Client: How does an antibody grip a surface that is crowded with positively charged arginines but also exposes nonpolar side chains? The target is a HicA family toxin from a type II toxin-antitoxin system of Methanocalculus.

Target sequence: MKLSPVKAEKIIKILEETGFSCIRQKGSHIIMKHPDGRSIVIPDHQGEDLGRGIVRSIIRQAGLTREDFVNMLSK

Starting antibody Fv: VH: QVQLKESGPGLVAPSQSLSITCTVSGLSLTKPIDNWVRQPPGKGLEWLGMIDEFDDEDYNSTLKSRLSISKDNSKSQIFLKMNSLQTIDDARYYCVRVSDSSTYFRYWGQGTLVTVSA VL: QAVVTQESALTTSPGETVTLTCRSSTGAVTPFNYANWVQEKPDHLFTGLIGATSNRVPGVPARFSGSLIGDKAALTITGAQTEDEAIYFCALLQNDLEVFGGGTKLTVL

This is the structural model for those sequences.
Amino acid sequence: MKLSPVKAEKIIKILEETGFSCIRQKGSHIIMKHPDGRSIVIPDHQGEDLGRGIVRSIIRQAGLTREDFVNMLSK
Amino acid sequence: QVQLKESGPGLVAPSQSLSITCTVSGLSLTKPIDNWVRQPPGKGLEWLGMIDEFDDEDYNSTLKSRLSISKDNSKSQIFLKMNSLQTIDDARYYCVRVSDSSTYFRYWGQGTLVTVSA
Amino acid sequence: QAVVTQESALTTSPGETVTLTCRSSTGAVTPFNYANWVQEKPDHLFTGLIGATSNRVPGVPARFSGSLIGDKAALTITGAQTEDEAIYFCALLQNDLEVFGGGTKLTVL
């Protein structure tokens, strides 16, 4: 399955299921942190899809496999 | 210890096609993103395109109609095909692999020189 | 269409701190441009230094750091060394495509 644009709120849900927690920041982005020290920044563009390049980068920083991501998108 | 090596034709006639193979050896990566980049003589870097672990491809918008990137994971090879070469395509062509779970252009081949002779 | 601009050349001395910058024609550089920094040394030797603005590639000396300063991505070398004389390229993700800057030639005298 090819990677497609995904809404920020969906990405946030997926990251929460992976163990990241939202630490809200002022401005146009959301910071999410994992207990192991990883930190990921998400654009806070409500209702807009994140481009494939940004989605790809977030998935890789989260350490998600292709299978994990696809399964989590279908929930 | 990851090593990338490009193998290409060296010399290409005008209007012909270029095919370059990148062979990866050493550490096996489970989520490679492979990029092609070129450097014309005496000039900077130009990104050509990529193929990721989902088999998605993205290409430089000005060159997209002439480019094709593919891979064969069983042989640890990535391929670049470029059609309709002209002398402006003279460059050293590099494959570049992004690390697992990262976003940096970590592993670079030594590049292969391609000259389009008139 | 987007242009990524770097200083063409900078000169520093051993032990000094130097900062290279990377500007986008489309606006301020943000974390979502995932700035990359790459070093080119003689004989076409390319080495990745930084990705996602500030993530140092393993094995890269700690004197190299990446950040956002104002509207630009920045590469800072704290305590420059003679072997740091090289050309440094940045790359920014813009509209799902990578765009390289023109490169900065750093001279260490």

Consultant: Acidic residues can pair with arginines and nonpolar ones can cover the rest, provided the geometry fits. All structures and binding changes here are computed from modelled interfaces, not measured. Numbering is sequential along each chain; antibody residues carry HC or LC for heavy or light chain, and unlabelled residues are the target's.

Client: Is HC D58Y/LC Y34Q a gain or a loss for binding?

Consultant: A large predicted loss. In the starting design, HC D58 forms salt bridges with R52 and R56, while LC Y34 rests against I54 and S57 on the same target helix. The mutant gives up both a charge and a well-placed ring, and has no reliable modelled placement, so I cannot apportion the damage.

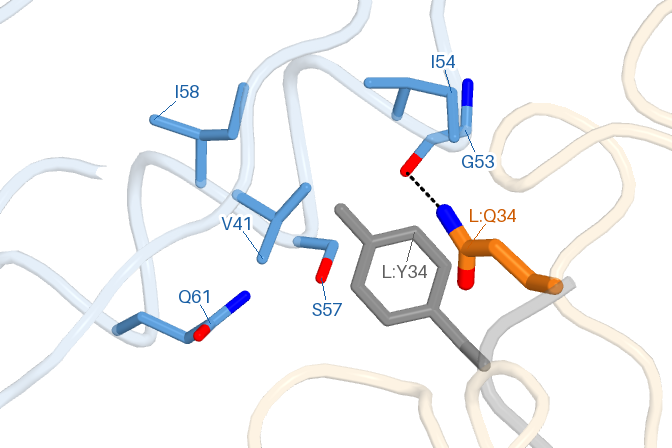
LC Y34Q near I54 and S57, with the old side chain gray, the new one orange and target residues blue. Throughout, dashed lines are the polar contacts of just the one model drawn; only those that persist from model to model count as bonds in the text.

Client: Does HC D52A/F54E outperform the best design so far, still the starting one?

Consultant: No, it is predicted to underperform. HC D52 pairs with R56, which alanine cannot do. The HC F54 ring lies against L3 and R66, whereas glutamate only grazes R66. HC D56 also loses its hydrogen bond to the L3 backbone. The new acid apparently fails to repay these losses.

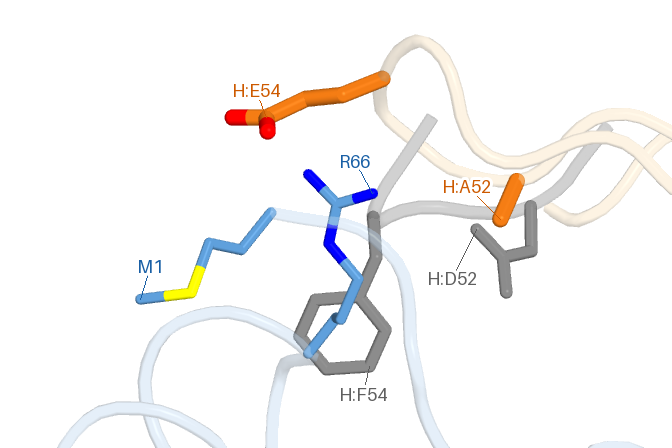
HC D52A/F54E with M1 and R66, the old binder superimposed on the new pose.

Client: Tell me what LC D96Y does to affinity.

Consultant: It sharply lowers predicted affinity. LC D96, in CDR-L3, touches G51 and R52 and hydrogen-bonds to the backbone of R52 and G53, where the helix begins. Aspartate suits the exposed backbone NH groups at a helix start. With tyrosine the complex becomes uncertain, plausibly because a bulky ring cannot cap that end.

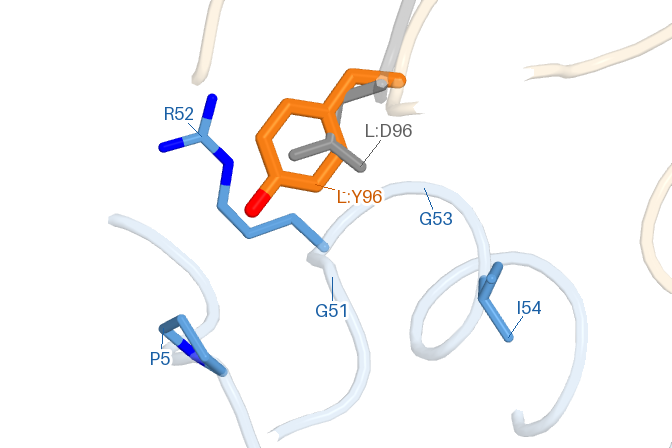
LC D96Y beside G51, R52 and G53.

Client: Would LC Y34G bind better or worse than the best design so far?

Consultant: Far worse, by prediction. Glycine removes the side chain that covers I54 and S57, and no dependable arrangement emerges. This edit stands alone, so the tyrosine itself appears important.

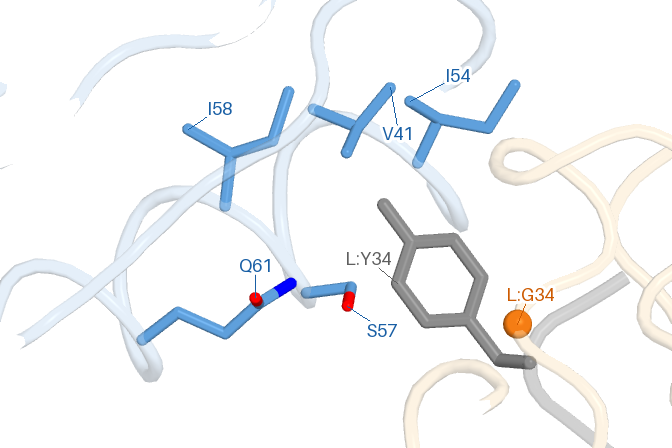
LC Y34G facing I54, S57 and I58.

Client: What is the net effect of HC S102N?

Consultant: No net effect is expected. HC S102, in CDR-H3, hydrogen-bonds to R60 through its own backbone, while the asparagine makes no lasting contact. That bond seems dispensable, perhaps because other HC residues also hold R60.

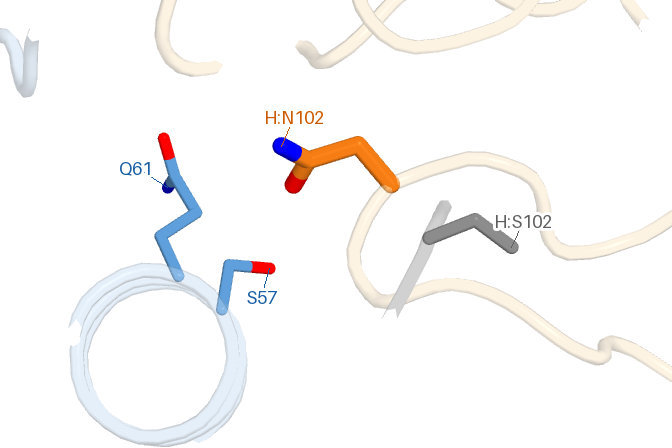
HC S102N near S57 and Q61, the old binder superimposed on the new pose.

Client: If we swap in HC D58S/S102T, does the antibody hold on any differently?

Consultant: Not really, in the model. HC T102 keeps the backbone bond to R60, but HC S58 only brushes R52, giving up the salt bridges to R52 and R56. The contacts do not explain why this costs so little. The starting design stays.

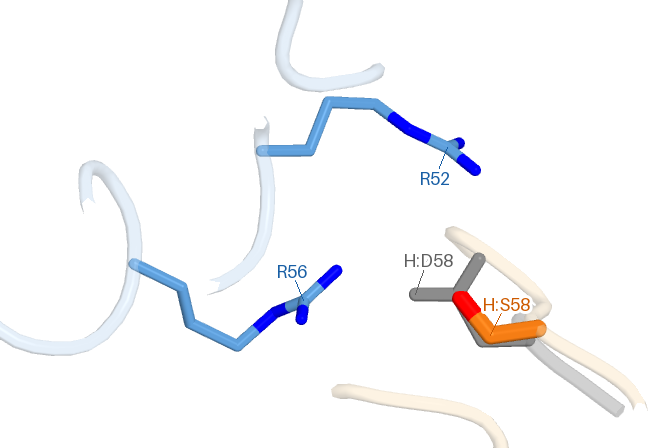
HC D58S beside R52 and R56.

Client: Is LC F32G a gain or a loss?

Consultant: A predicted loss. The LC F32 ring in CDR-L1 spans H29, V41, I42 and P43 on the target's strands, plus I54 on the helix. Glycine keeps only a faint touch on P43 and I54. HC T103 now meets Q61 and LC P31 meets V41, but these apparently cannot replace a ring covering a largely nonpolar patch.

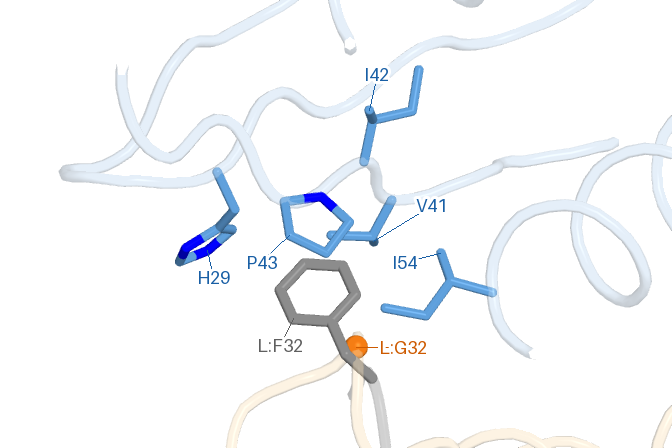
LC F32G against H29, V41, I42, P43 and I54.

Client: Does HC S101P/LC Y34N outperform the best design so far?

Consultant: No, its predicted binding is far weaker, with no trustworthy placement. HC S101 only skims R60, Q61 and G63, though proline could reshape its loop. Losing the LC Y34 ring from I54 and S57 may be enough, given the glycine result, but the edits are not separated.

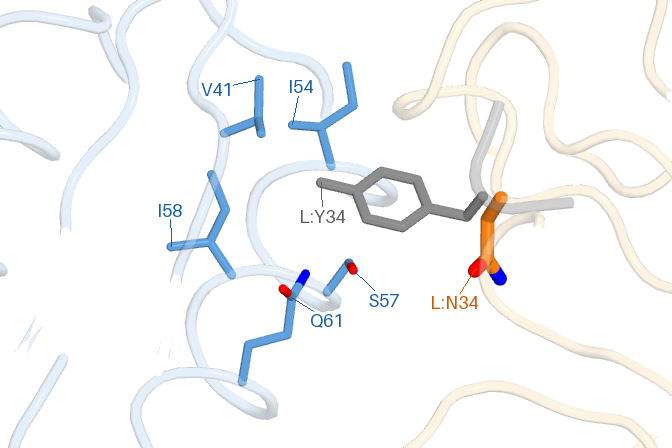
LC Y34N near I54, S57 and I58.

Client: Tell me what LC Y34W does to affinity.

Consultant: It greatly lowers computed affinity and leaves the docking unresolved. Aromatic character alone is therefore insufficient beside I54 and S57. Since both glycine and tryptophan fare badly, I infer a snug space suited to tyrosine's size and shape.

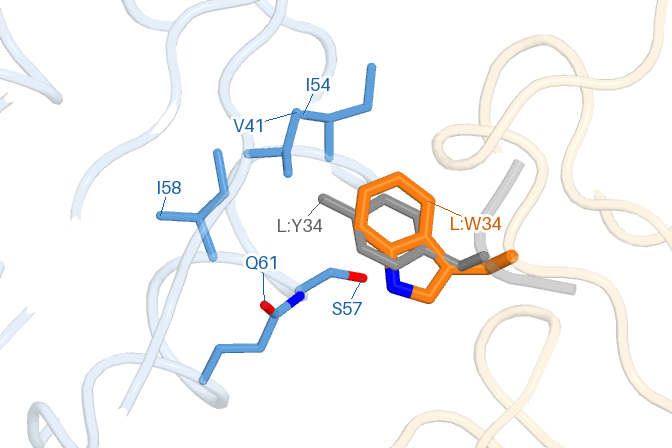
LC Y34W facing I54, S57 and Q61.

Client: Would HC D56K/LC L93G bind better or worse?

Consultant: Much worse, as modelled, with no settled complex. HC D56 lies against K2, bonds to the L3 backbone and pairs with R52, so lysine puts a positive charge among positive neighbours. Glycine also removes LC L93's contact with G53. Repulsion, lost packing or both could be responsible.

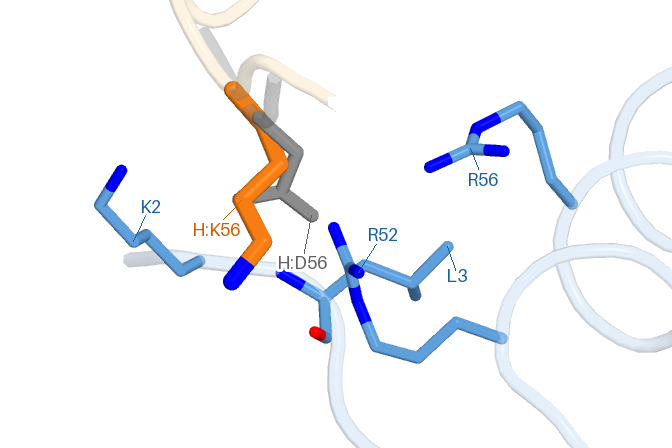
HC D56K with K2, L3, R52 and R56, the mutant superimposed on the earlier design's pose.

Client: What is the net effect of HC E53W?

Consultant: A predicted net loss. HC E53 forms a salt bridge with R60, and tryptophan instead leans on R56, I59 and R60. Elsewhere HC K31 reaches G63, HC F54 reaches F69 and the HC E57 backbone bonds to R52, while HC D56 loses its bond to L3. The charge pair seems worth more than the added contact.

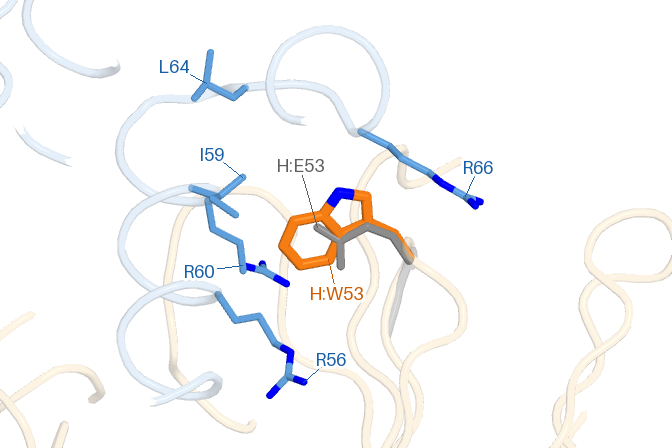
HC E53W beside R56, I59 and R60.

Client: If we swap in HC D52F/LC F32M, does the hold change?

Consultant: Yes, the predicted hold weakens greatly, and the new contacts are too uncertain to describe. HC D52F removes an acid paired with R56, and LC F32M replaces the flat ring over V41, P43 and I54 with a flexible chain. Either could contribute.

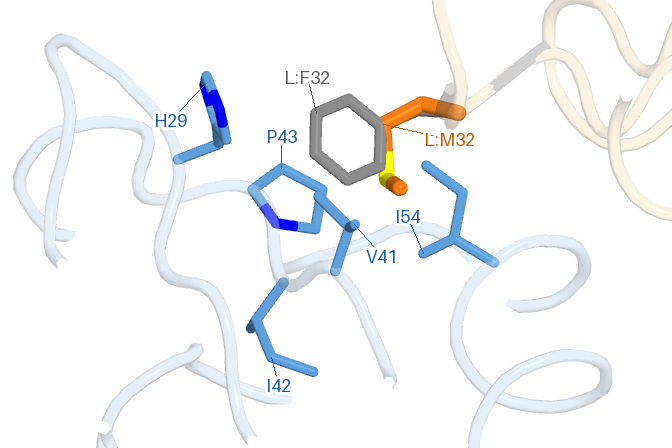
LC F32M near H29, V41, P43 and I54.

Client: Is HC D58E a gain or a loss?

Consultant: A predicted gain. Glutamate keeps the salt bridges to R52 and R56, and LC D96 now pairs with R52 too. Since the mutant containing serine here was about level with aspartate, the benefit may lie in the longer reach, which could position R52 between both chains. This becomes the best design so far.

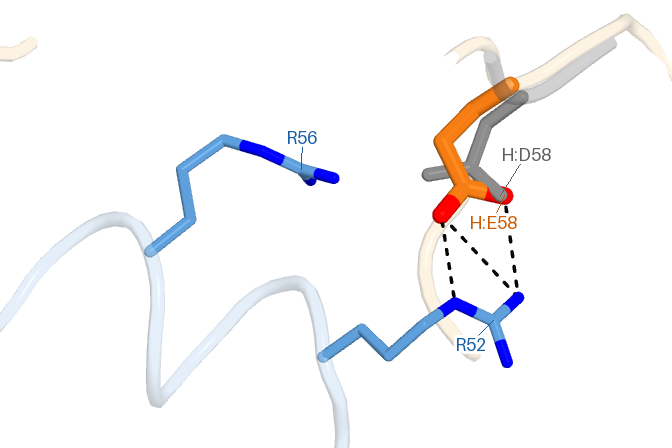
HC D58E with R52 and R56.

Client: Does adding HC D100G outperform that design?

Consultant: No, predicted performance is on par. HC D100 hardly reaches R60. Glycine hydrogen-bonds to R60 through its backbone, while HC S99 and HC S102 lose their backbone bonds to it. The loop seems to trade one grip for another, and the edit is not kept.

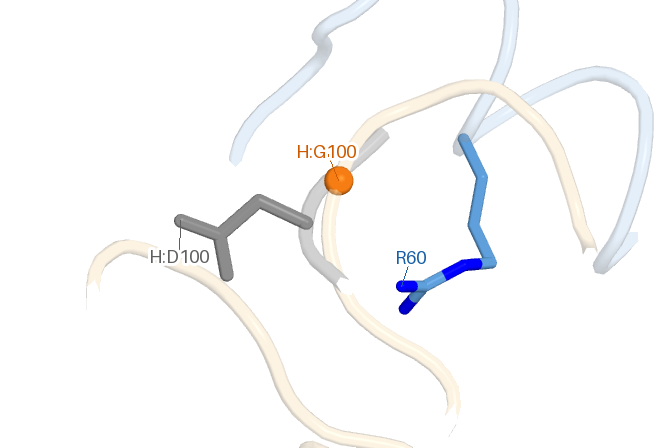
HC D100G beside R60.

Client: Tell me what HC I33Y/Y104K does to affinity.

Consultant: It raises predicted affinity. HC Y33, in CDR-H1, lies against R56 and R60 as isoleucine did, and an aromatic face can suit arginine's flat, charged end. HC Y104 has no stable contact, and lysine just brushes S57. HC V98 gains contact with R60, while HC S99 and HC S102 lose their backbone bonds to it. Neither edit can take sole credit, and both join HC D58E in the best design so far.

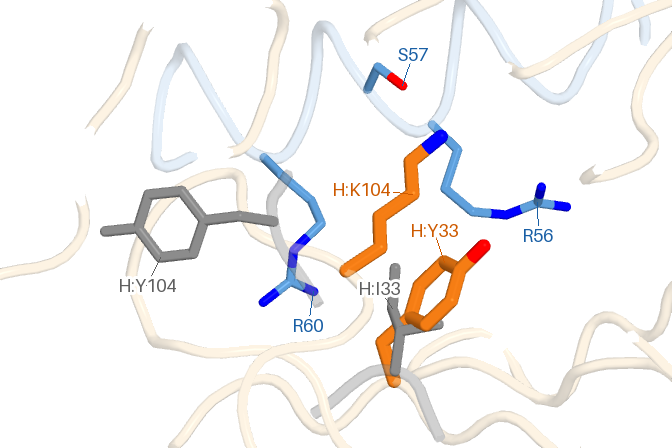
HC I33Y/Y104K with R56, S57 and R60.

Client: Would HC F54Y bind better or worse than that?

Consultant: About the same, by prediction. Both residues make a backbone-to-backbone bond with M1. Phenylalanine contacts L3, I59 and R66, whereas tyrosine lies against T65 and R66 and hydrogen-bonds to the R66 backbone. HC D52 and HC D56 gain salt bridges to R66 and LC D96 touches G51, but HC K31 loses bonds to R60 and G63. These changes appear to cancel, so phenylalanine stays.

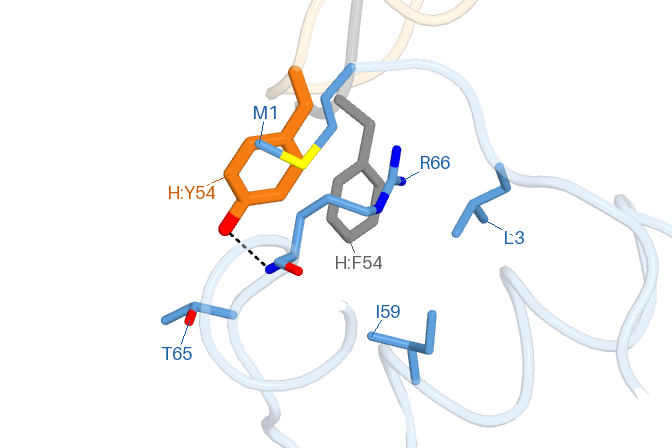
HC F54Y among M1, L3, I59, T65 and R66.

Client: What is the net effect of HC D56Q?

Consultant: A predicted net gain, so it is kept. In the best design so far, HC D56 touches K2, bonds to the L3 backbone and pairs with R56. Glutamine gives up those polar links and rests against K2 and L3, while HC Y33 loses contact with R60. The contacts do not readily explain the gain. A neutral side chain may simply fit better among the acids of CDR-H2, without the positive charge lysine brings.

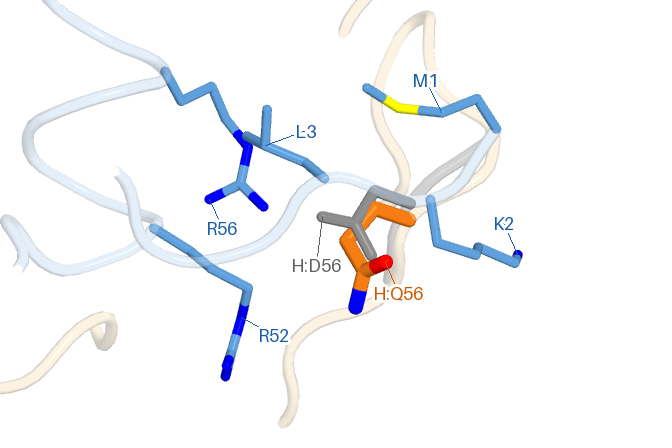
HC D56Q near K2, L3, R52 and R56.

Client: Which design comes out best overall?

Consultant: HC I33Y/D56Q/D58E/Y104K, with the LC unchanged. Its predicted binding is far better than the starting design's, and its interface is modelled with confidence.

Final sequence: VH: QVQLKESGPGLVAPSQSLSITCTVSGLSLTKPYDNWVRQPPGKGLEWLGMIDEFDQEEYNSTLKSRLSISKDNSKSQIFLKMNSLQTIDDARYYCVRVSDSSTKFRYWGQGTLVTVSA VL: QAVVTQESALTTSPGETVTLTCRSSTGAVTPFNYANWVQEKPDHLFTGLIGATSNRVPGVPARFSGSLIGDKAALTITGAQTEDEAIYFCALLQNDLEVFGGGTKLTVL

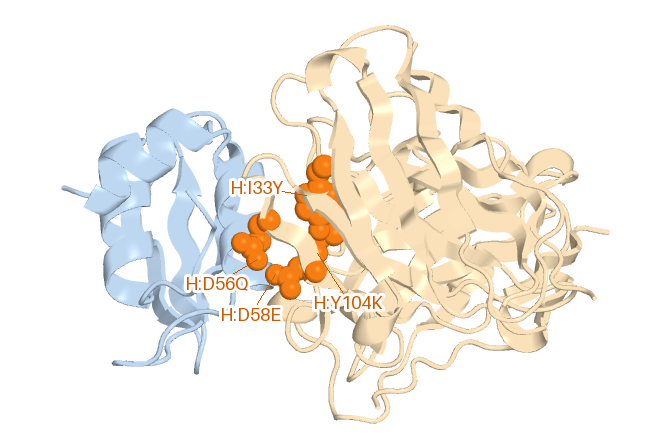
The final complex, with the target pale blue, the binder pale orange and side chains that differ from the start as orange spheres.

Client: What does this target want from a binder?

Consultant: The predictions favor well-placed acids around its arginines: HC E58 for R52 and R56, HC E53 for R60, and LC D96 at the start of the helix. HC D52 and HC D55 also pair with R56 and R66, though neither is tested alone. More charge is not always favored, since neutral HC Q56 does better beside K2 and L3.

They also favor fitted rings: LC F32 over the patch around V41 and P43, tyrosine specifically at LC 34 against I54 and S57, and phenylalanine or tyrosine at HC 54 beside R66. HC Y33 against R56 is supported only together with HC K104. HC 100 and HC 102 tolerate the small substitutions tried.

The predictions argue against stripping the LC rings, enlarging LC Y34, or replacing HC E53 or LC D96 with bulky aromatics, and more tentatively against a positive charge at HC 56.